User: What surface does this minibinder cover on its target, a STAS/SEC14 domain-containing protein from Rufibacter?

Target sequence: MKLEYDPAKDVLMVEWPDFEEYAIPELHYTLDSIVEAVRSYDIKNLLIDARSAVIAVGQKEYDEIAGKFANNLLTTRLRKLARLITDSSIREAHVQSFKQNARFSFEVESFPTKEEALPWLERA

Starting binder: NDDESDDEVEANARRLLRELAAIDADNDPSKAATFFRRAARGNGRRVFRRLIRLLEEEEEESEGEERKLYKFLIRMAETQYALKEIAAKANQ

Reply: It covers a helical face running from target Pro25 to Tyr41, plus the neighboring strand residues Leu3, Tyr5 and Leu12. The binder's fourth helix lies along this surface, and its second helix meets Pro25 and Tyr29. All structures and outcomes here are computed, with no experimental check.

User: Does the binder gain or lose affinity with Phe72Val + Glu78Met + Leu83Glu?

Reply: It loses much of its predicted affinity. In the starting design, Phe72 rests on target Glu26, Glu78 grazes target Met1, and Leu83 covers target Ser33. The variant has no reliable placement, but Glu83 might be repelled by nearby target Glu36.

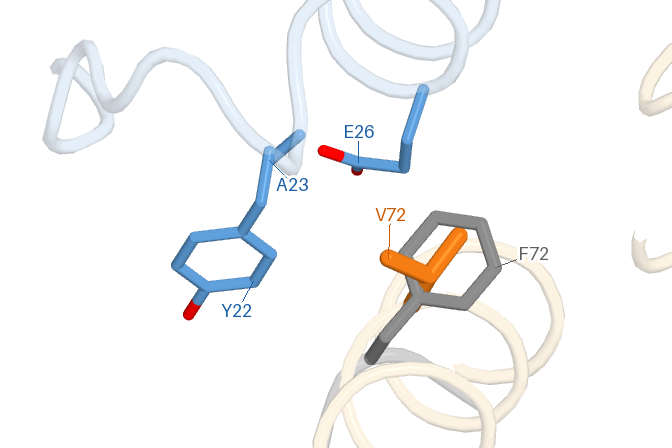
Phe72Val near target Tyr22 and Glu26, with the old side chain gray, the new one orange and target residues blue. In every panel, a dashed line is a polar contact in that particular model; some don't hold up in repeat predictions, and the text doesn't count them.

User: Does Pro29Ser + Lys89Glu loosen the binder's hold?

Reply: Yes, the predicted hold is reduced. Pro29 lies against target Pro25, and Lys89 against target Tyr5. The new contacts are uncertain, so either the lost ring or the reversed charge could matter.

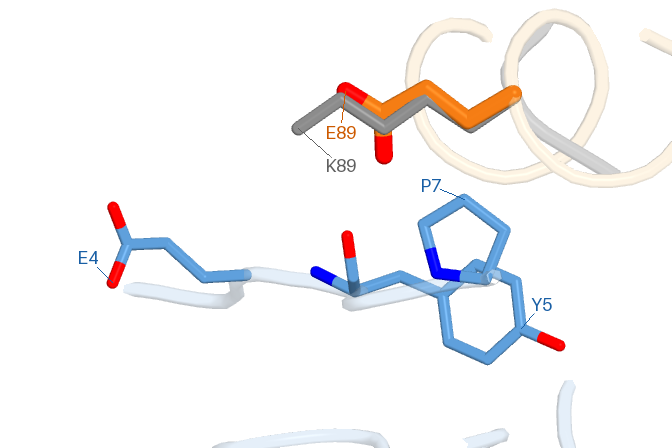
Lys89Glu near target Glu4, Tyr5 and Pro7.

User: Is Leu83Tyr + Ala90Ser a stronger binder?

Reply: No, it is predicted to be far weaker, with no settled position. A bulky ring may fit poorly over target Ser33, while serine makes Ala90's contact with target Tyr41 more polar.

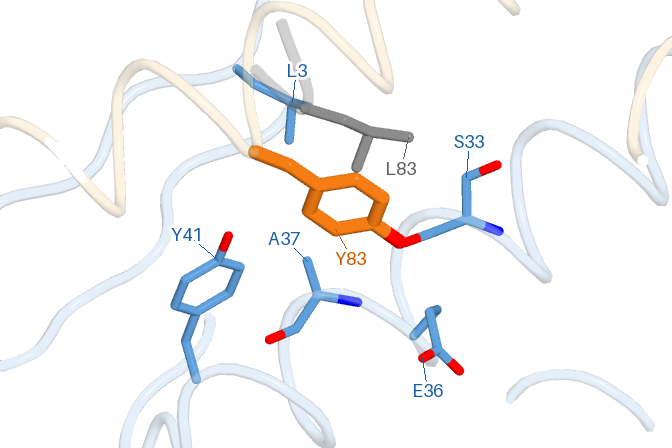
Leu83Tyr near target Ser33, Glu36 and Ala37.

User: Weaker or stronger: Arg75His + Ala82Met?

Reply: Neither, by prediction, so the starting design remains the running best. His75 still touches target Glu26 but trades arginine's salt bridge for a hydrogen bond to target Thr30. Met82 meets target Leu3 as alanine does, while binder Ile86 loses target Tyr41. Gains and losses may cancel.

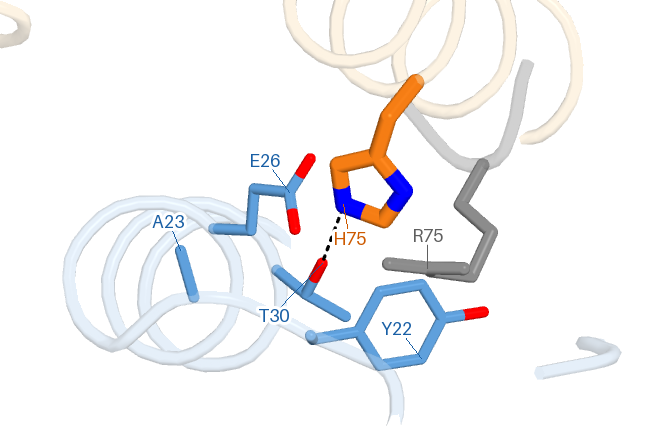
Arg75His near target Glu26 and Thr30.

User: Does affinity rise or fall with Leu83Met + Lys89Pro + Ala90His?

Reply: Predicted affinity falls sharply. The original residues touch target Ser33, Tyr5 and Tyr41, respectively, and their replacements cannot be placed reliably. Proline may disrupt the end of the fourth helix, though it is not tested alone.

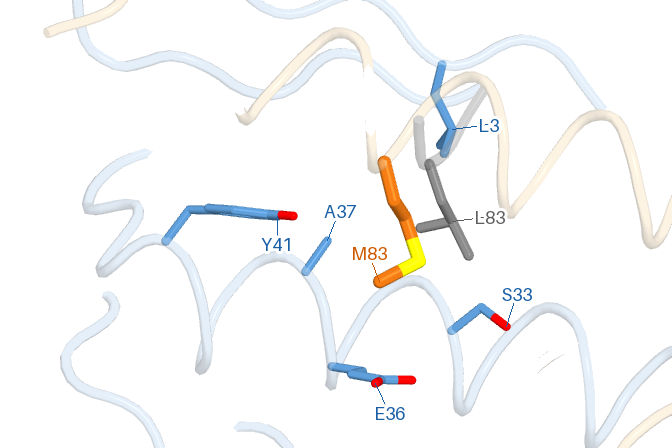
Leu83Met near target Leu3, Ser33 and Ala37.

User: Does Ala21Arg + Met76Leu + Lys89Arg reduce the hold?

Reply: Yes, the modelled hold is weaker, and the docking is uncertain. Ala21 has no lasting target contact, and arginine keeps the charge beside target Tyr5. Met76 lies on target Tyr29 and makes a backbone hydrogen bond with it, a fit that branched leucine might disturb.

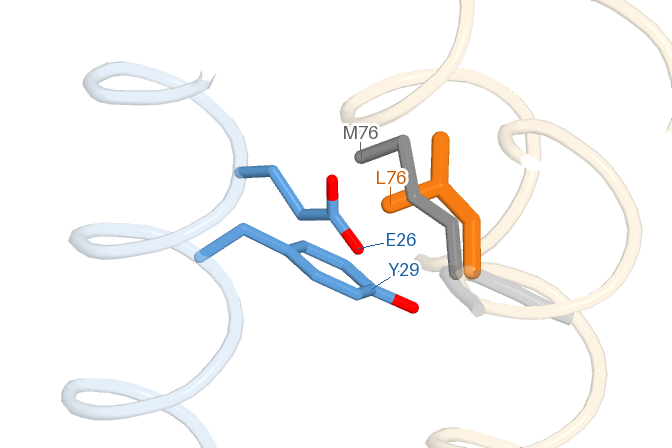
Met76Leu near target Glu26 and Tyr29.

User: Does Ala82Ile + Ile86Met make a stronger binder?

Reply: No, a much weaker one is predicted, without a clear binding position. Ala82 touches target Leu3, and Ile86 nestles among target Leu3, Tyr5, Leu12 and Tyr41. Both replacements are hydrophobic, so shape may matter here as well as greasiness.

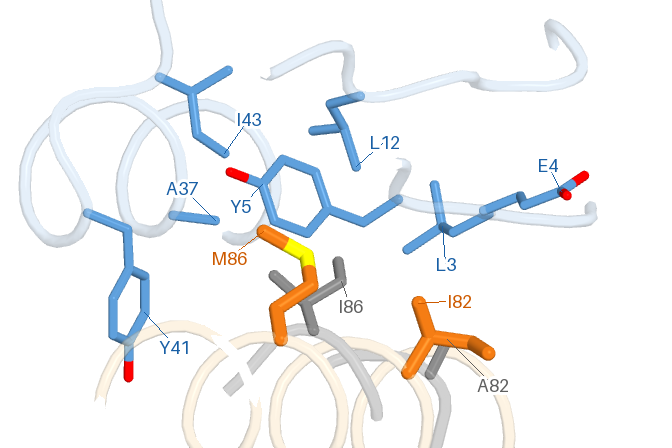
Ala82Ile + Ile86Met near target Leu3, Tyr5, Leu12 and Tyr41.

User: Weaker or stronger: Ala82Asp + Ile86Pro?

Reply: Far weaker in the prediction, with no dependable placement. Aspartate would put a charge against target Leu3, while proline could bend the helix and underfill the hydrophobic pocket Ile86 occupies.

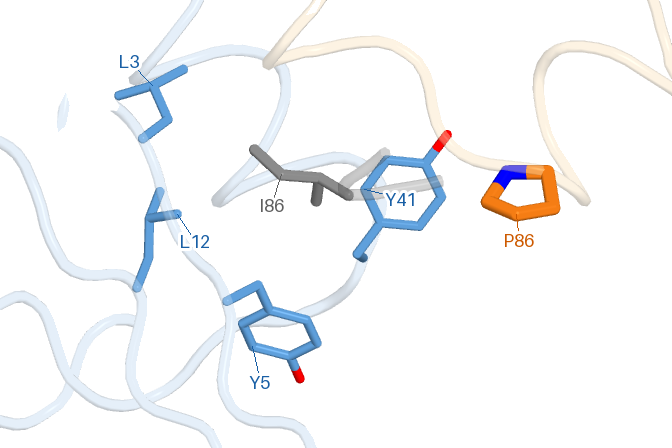
Ile86Pro, overlaid on the earlier design's pose, near target Leu3, Tyr5, Leu12 and Tyr41.

User: Does Ile86Arg + Lys89Asp gain or lose affinity?

Reply: It loses heavily in predicted affinity, and its position is unresolved. Arginine would bring a charge into that same pocket, and short aspartate probably cannot cover target Tyr5 as lysine does.

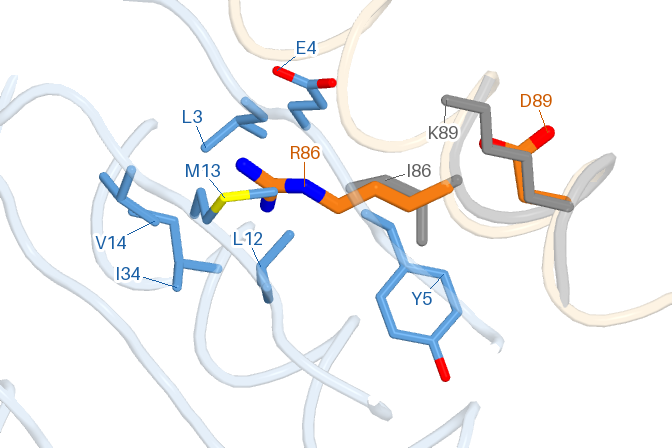
Ile86Arg + Lys89Asp, overlaid on the earlier design's pose, near target Leu3, Tyr5 and Leu12.

User: Does Met76Phe + Leu83Phe weaken the hold?

Reply: Yes, the predicted hold is greatly reduced. No trustworthy contacts replace the old ones with target Tyr29 and Ser33. Rigid rings may be hard to accommodate against the target helix.

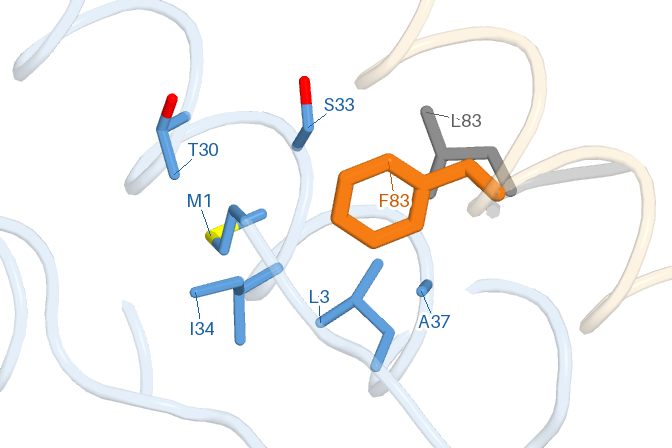
Leu83Phe near target Thr30, Ser33 and Ala37.

User: Is Gln80Tyr + Asn91Asp stronger?

Reply: No, it is expected to bind far more weakly. Gln80 touches and hydrogen-bonds to target Tyr29, while Asn91 only brushes target Tyr41. The variant's placement is doubtful, but tyrosine could crowd target Tyr29.

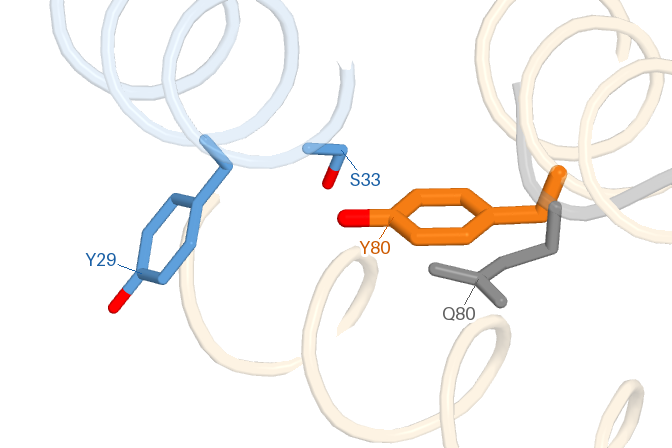
Gln80Tyr near target Tyr29 and Ser33.

User: Weaker or stronger: Asp28Phe + Thr79Val?

Reply: Much stronger by prediction, and it becomes the running best. Position 28, in the second helix, has no stable target contact before or after. Val79 lies on target Tyr29 as threonine does, but a methyl in place of the hydroxyl may suit the ring better. The contacts alone do not explain so large a gain.

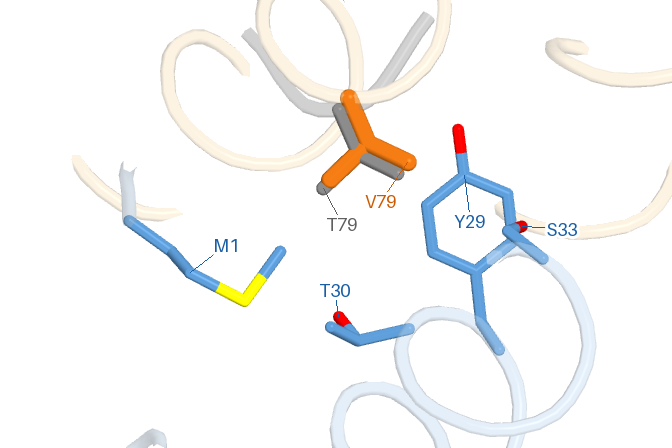
Thr79Val near target Tyr29, Thr30 and Ser33.

User: Does adding Phe72Ser + Gln80Ala gain or lose affinity?

Reply: It gains predicted affinity, and both changes carry forward. Ser72 hydrogen-bonds to target Glu26, plausibly suiting the carboxylate better than phenylalanine does. Ala80 gives up glutamine's contacts with target Tyr29, which also loses its packing with binder Arg37 and Val79 and its hydrogen bond with Met76. Meanwhile binder Lys68 and Arg75 reach target Tyr22, and Pro29 reaches target Glu26, suggesting a shift in seating.

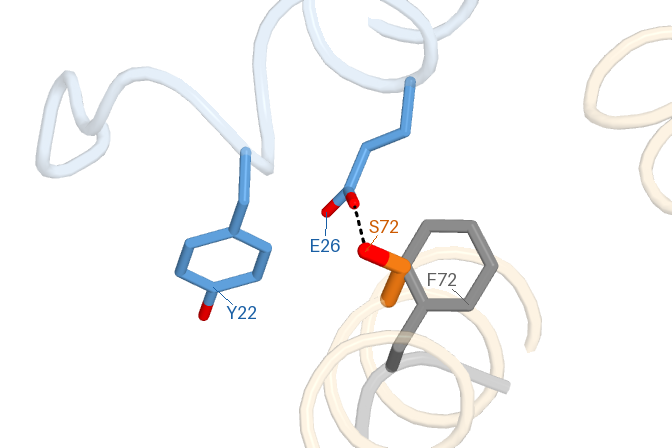
Phe72Ser near target Tyr22 and Glu26.

User: Does Ala40Glu + Leu69Ala + Leu83Lys reduce the hold?

Reply: No, the predicted hold becomes firmer, making this the running best. Leu83, by now against target Leu3, gives way to a lysine that lies on target Ser33, hydrogen-bonds to it and forms a salt bridge with target Glu36. Unlike alanine, Glu40 reaches target Tyr29 and hydrogen-bonds to it, despite sitting near the like charge of Glu36. Position 69 stays off the interface.

Binder Ser30 and Ala33 also gain target Pro25, and Phe36 gains target Tyr29, though the new Pro29 and Arg75 contacts fade. The added polar pairings probably help, but no change is isolated.

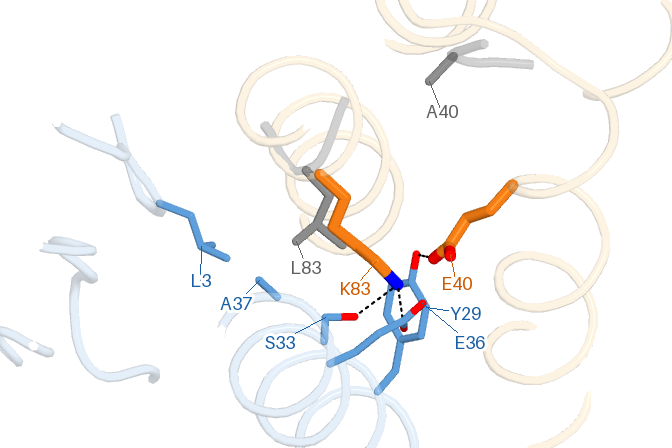
Leu83Lys + Ala40Glu near target Tyr29, Ser33 and Glu36.

User: Is Ala33Leu + Phe36Thr + Glu40Leu a stronger binder?

Reply: No, it is modelled as far weaker. Leu33 touches target Tyr29 instead of Pro25, while Thr36 and Leu40 both let go of Tyr29. Binder Ser30 leaves target Pro25, Arg37 loses a salt bridge with target Asp32, and Lys83 loses its hydrogen bond. The second helix seems less well seated.

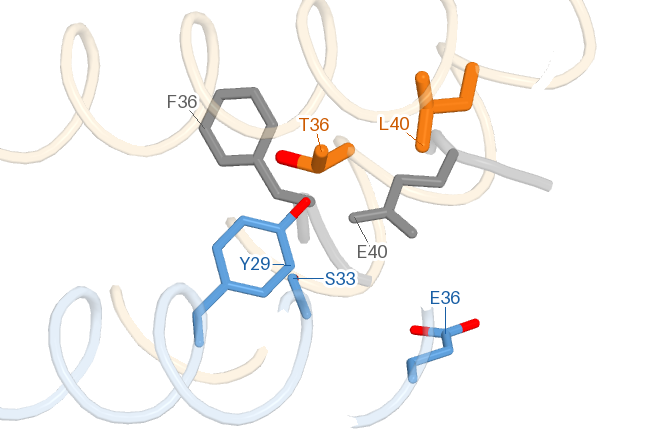
Glu40Leu + Phe36Thr near target Tyr29, Ser33 and Glu36.

User: Weaker or stronger: Ser72Phe + Lys83Leu?

Reply: Much weaker, as predicted against the running best. The restored residues cover target Tyr22, Glu26 and Ser33, but the hydrogen bonds to Glu26 and Ser33 and the salt bridge to Glu36 disappear. Binder Glu40 no longer sits near target Glu36, yet that relief seems too small to compensate. This supports polar side chains at one or both positions.

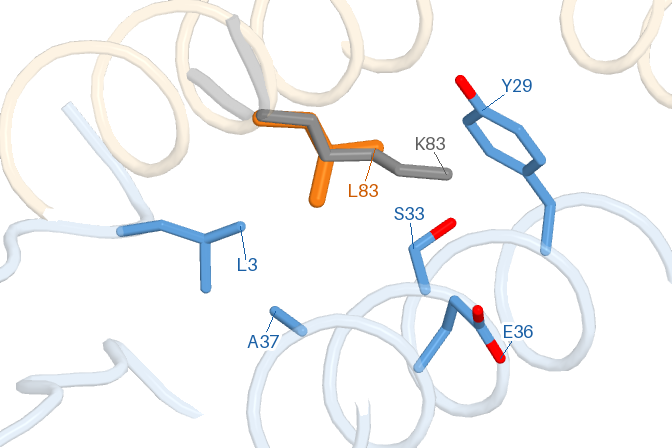
Lys83Leu near target Ser33 and Glu36.

User: Does Arg37Gln + Ala87Val gain or lose affinity?

Reply: It loses predicted affinity. Gln37 keeps arginine's contact with target Tyr29 but cannot form its salt bridge with target Asp32. Val87 touches target Tyr41 just as alanine does, so the missing charge is the likelier cause.

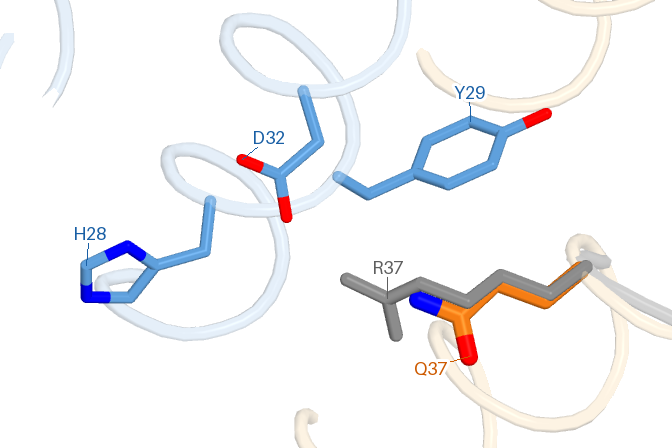
Arg37Gln near target Tyr29 and Asp32.

User: Does Phe36Val + Met76Phe + Ala87Gly loosen the hold?

Reply: Yes, the predicted hold drops greatly. Val36 still meets target Tyr29, with a smaller side chain, and Phe76 keeps methionine's partners, target Glu26 and Tyr29. Gly87 nearly loses target Tyr41 and may destabilize the helix. Binder Ser30 and Ala33 also leave target Pro25, suggesting a poorer overall fit.

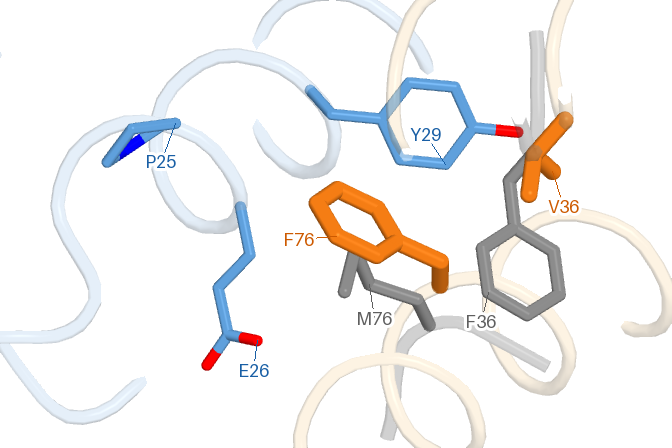
Met76Phe + Phe36Val near target Pro25, Glu26 and Tyr29.

User: Which design is best overall, and what does this target want?

Reply: The best carries Asp28Phe + Ala40Glu + Leu69Ala + Phe72Ser + Thr79Val + Gln80Ala + Leu83Lys. It is predicted to bind far better than the start, with a confidently modelled interface.

Final binder: NDDESDDEVEANARRLLRELAAIDADNFPSKAATFFRRAERGNGRRVFRRLIRLLEEEEEESEGEERKAYKSLIRMAEVAYAKKEIAAKANQ

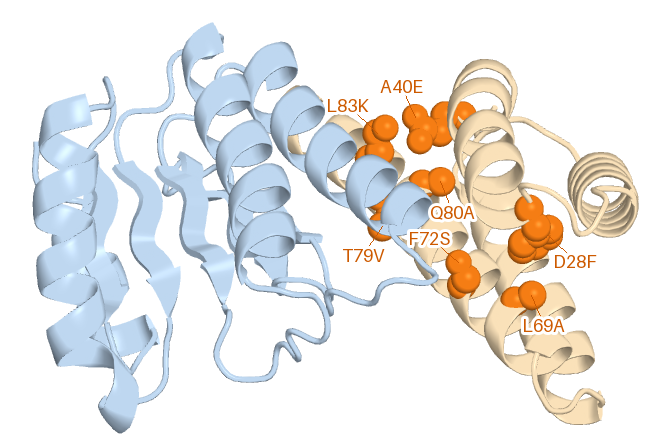
The final complex, with the target pale blue, the binder pale orange and side chains that differ from the start as orange spheres.

The predictions favor hydrophobic packing combined with well-placed polar partners. Binder Ile86 fills the pocket of target Leu3, Tyr5, Leu12, Ala37 and Tyr41, flanked by small Ala87 and Ala90 and long Lys89. Target Tyr29 takes nonpolar contact from binder Phe36, Met76 and Val79 and a hydrogen bond from Glu40, while target Pro25 meets compact residues at binder positions 29, 30 and 33.

For the target's acidic residues, the predictions favor binder Ser72 and Arg75 at Glu26, Arg37 at Asp32, and Lys83 at Glu36. Histidine at 75 with methionine at 82 is tolerated. The predictions disfavor designs that replace Ile86, shrink Phe36, put rings at 76, 80 or 83, or add proline to the fourth helix. Because the changes all come in groups, each preference is an inference.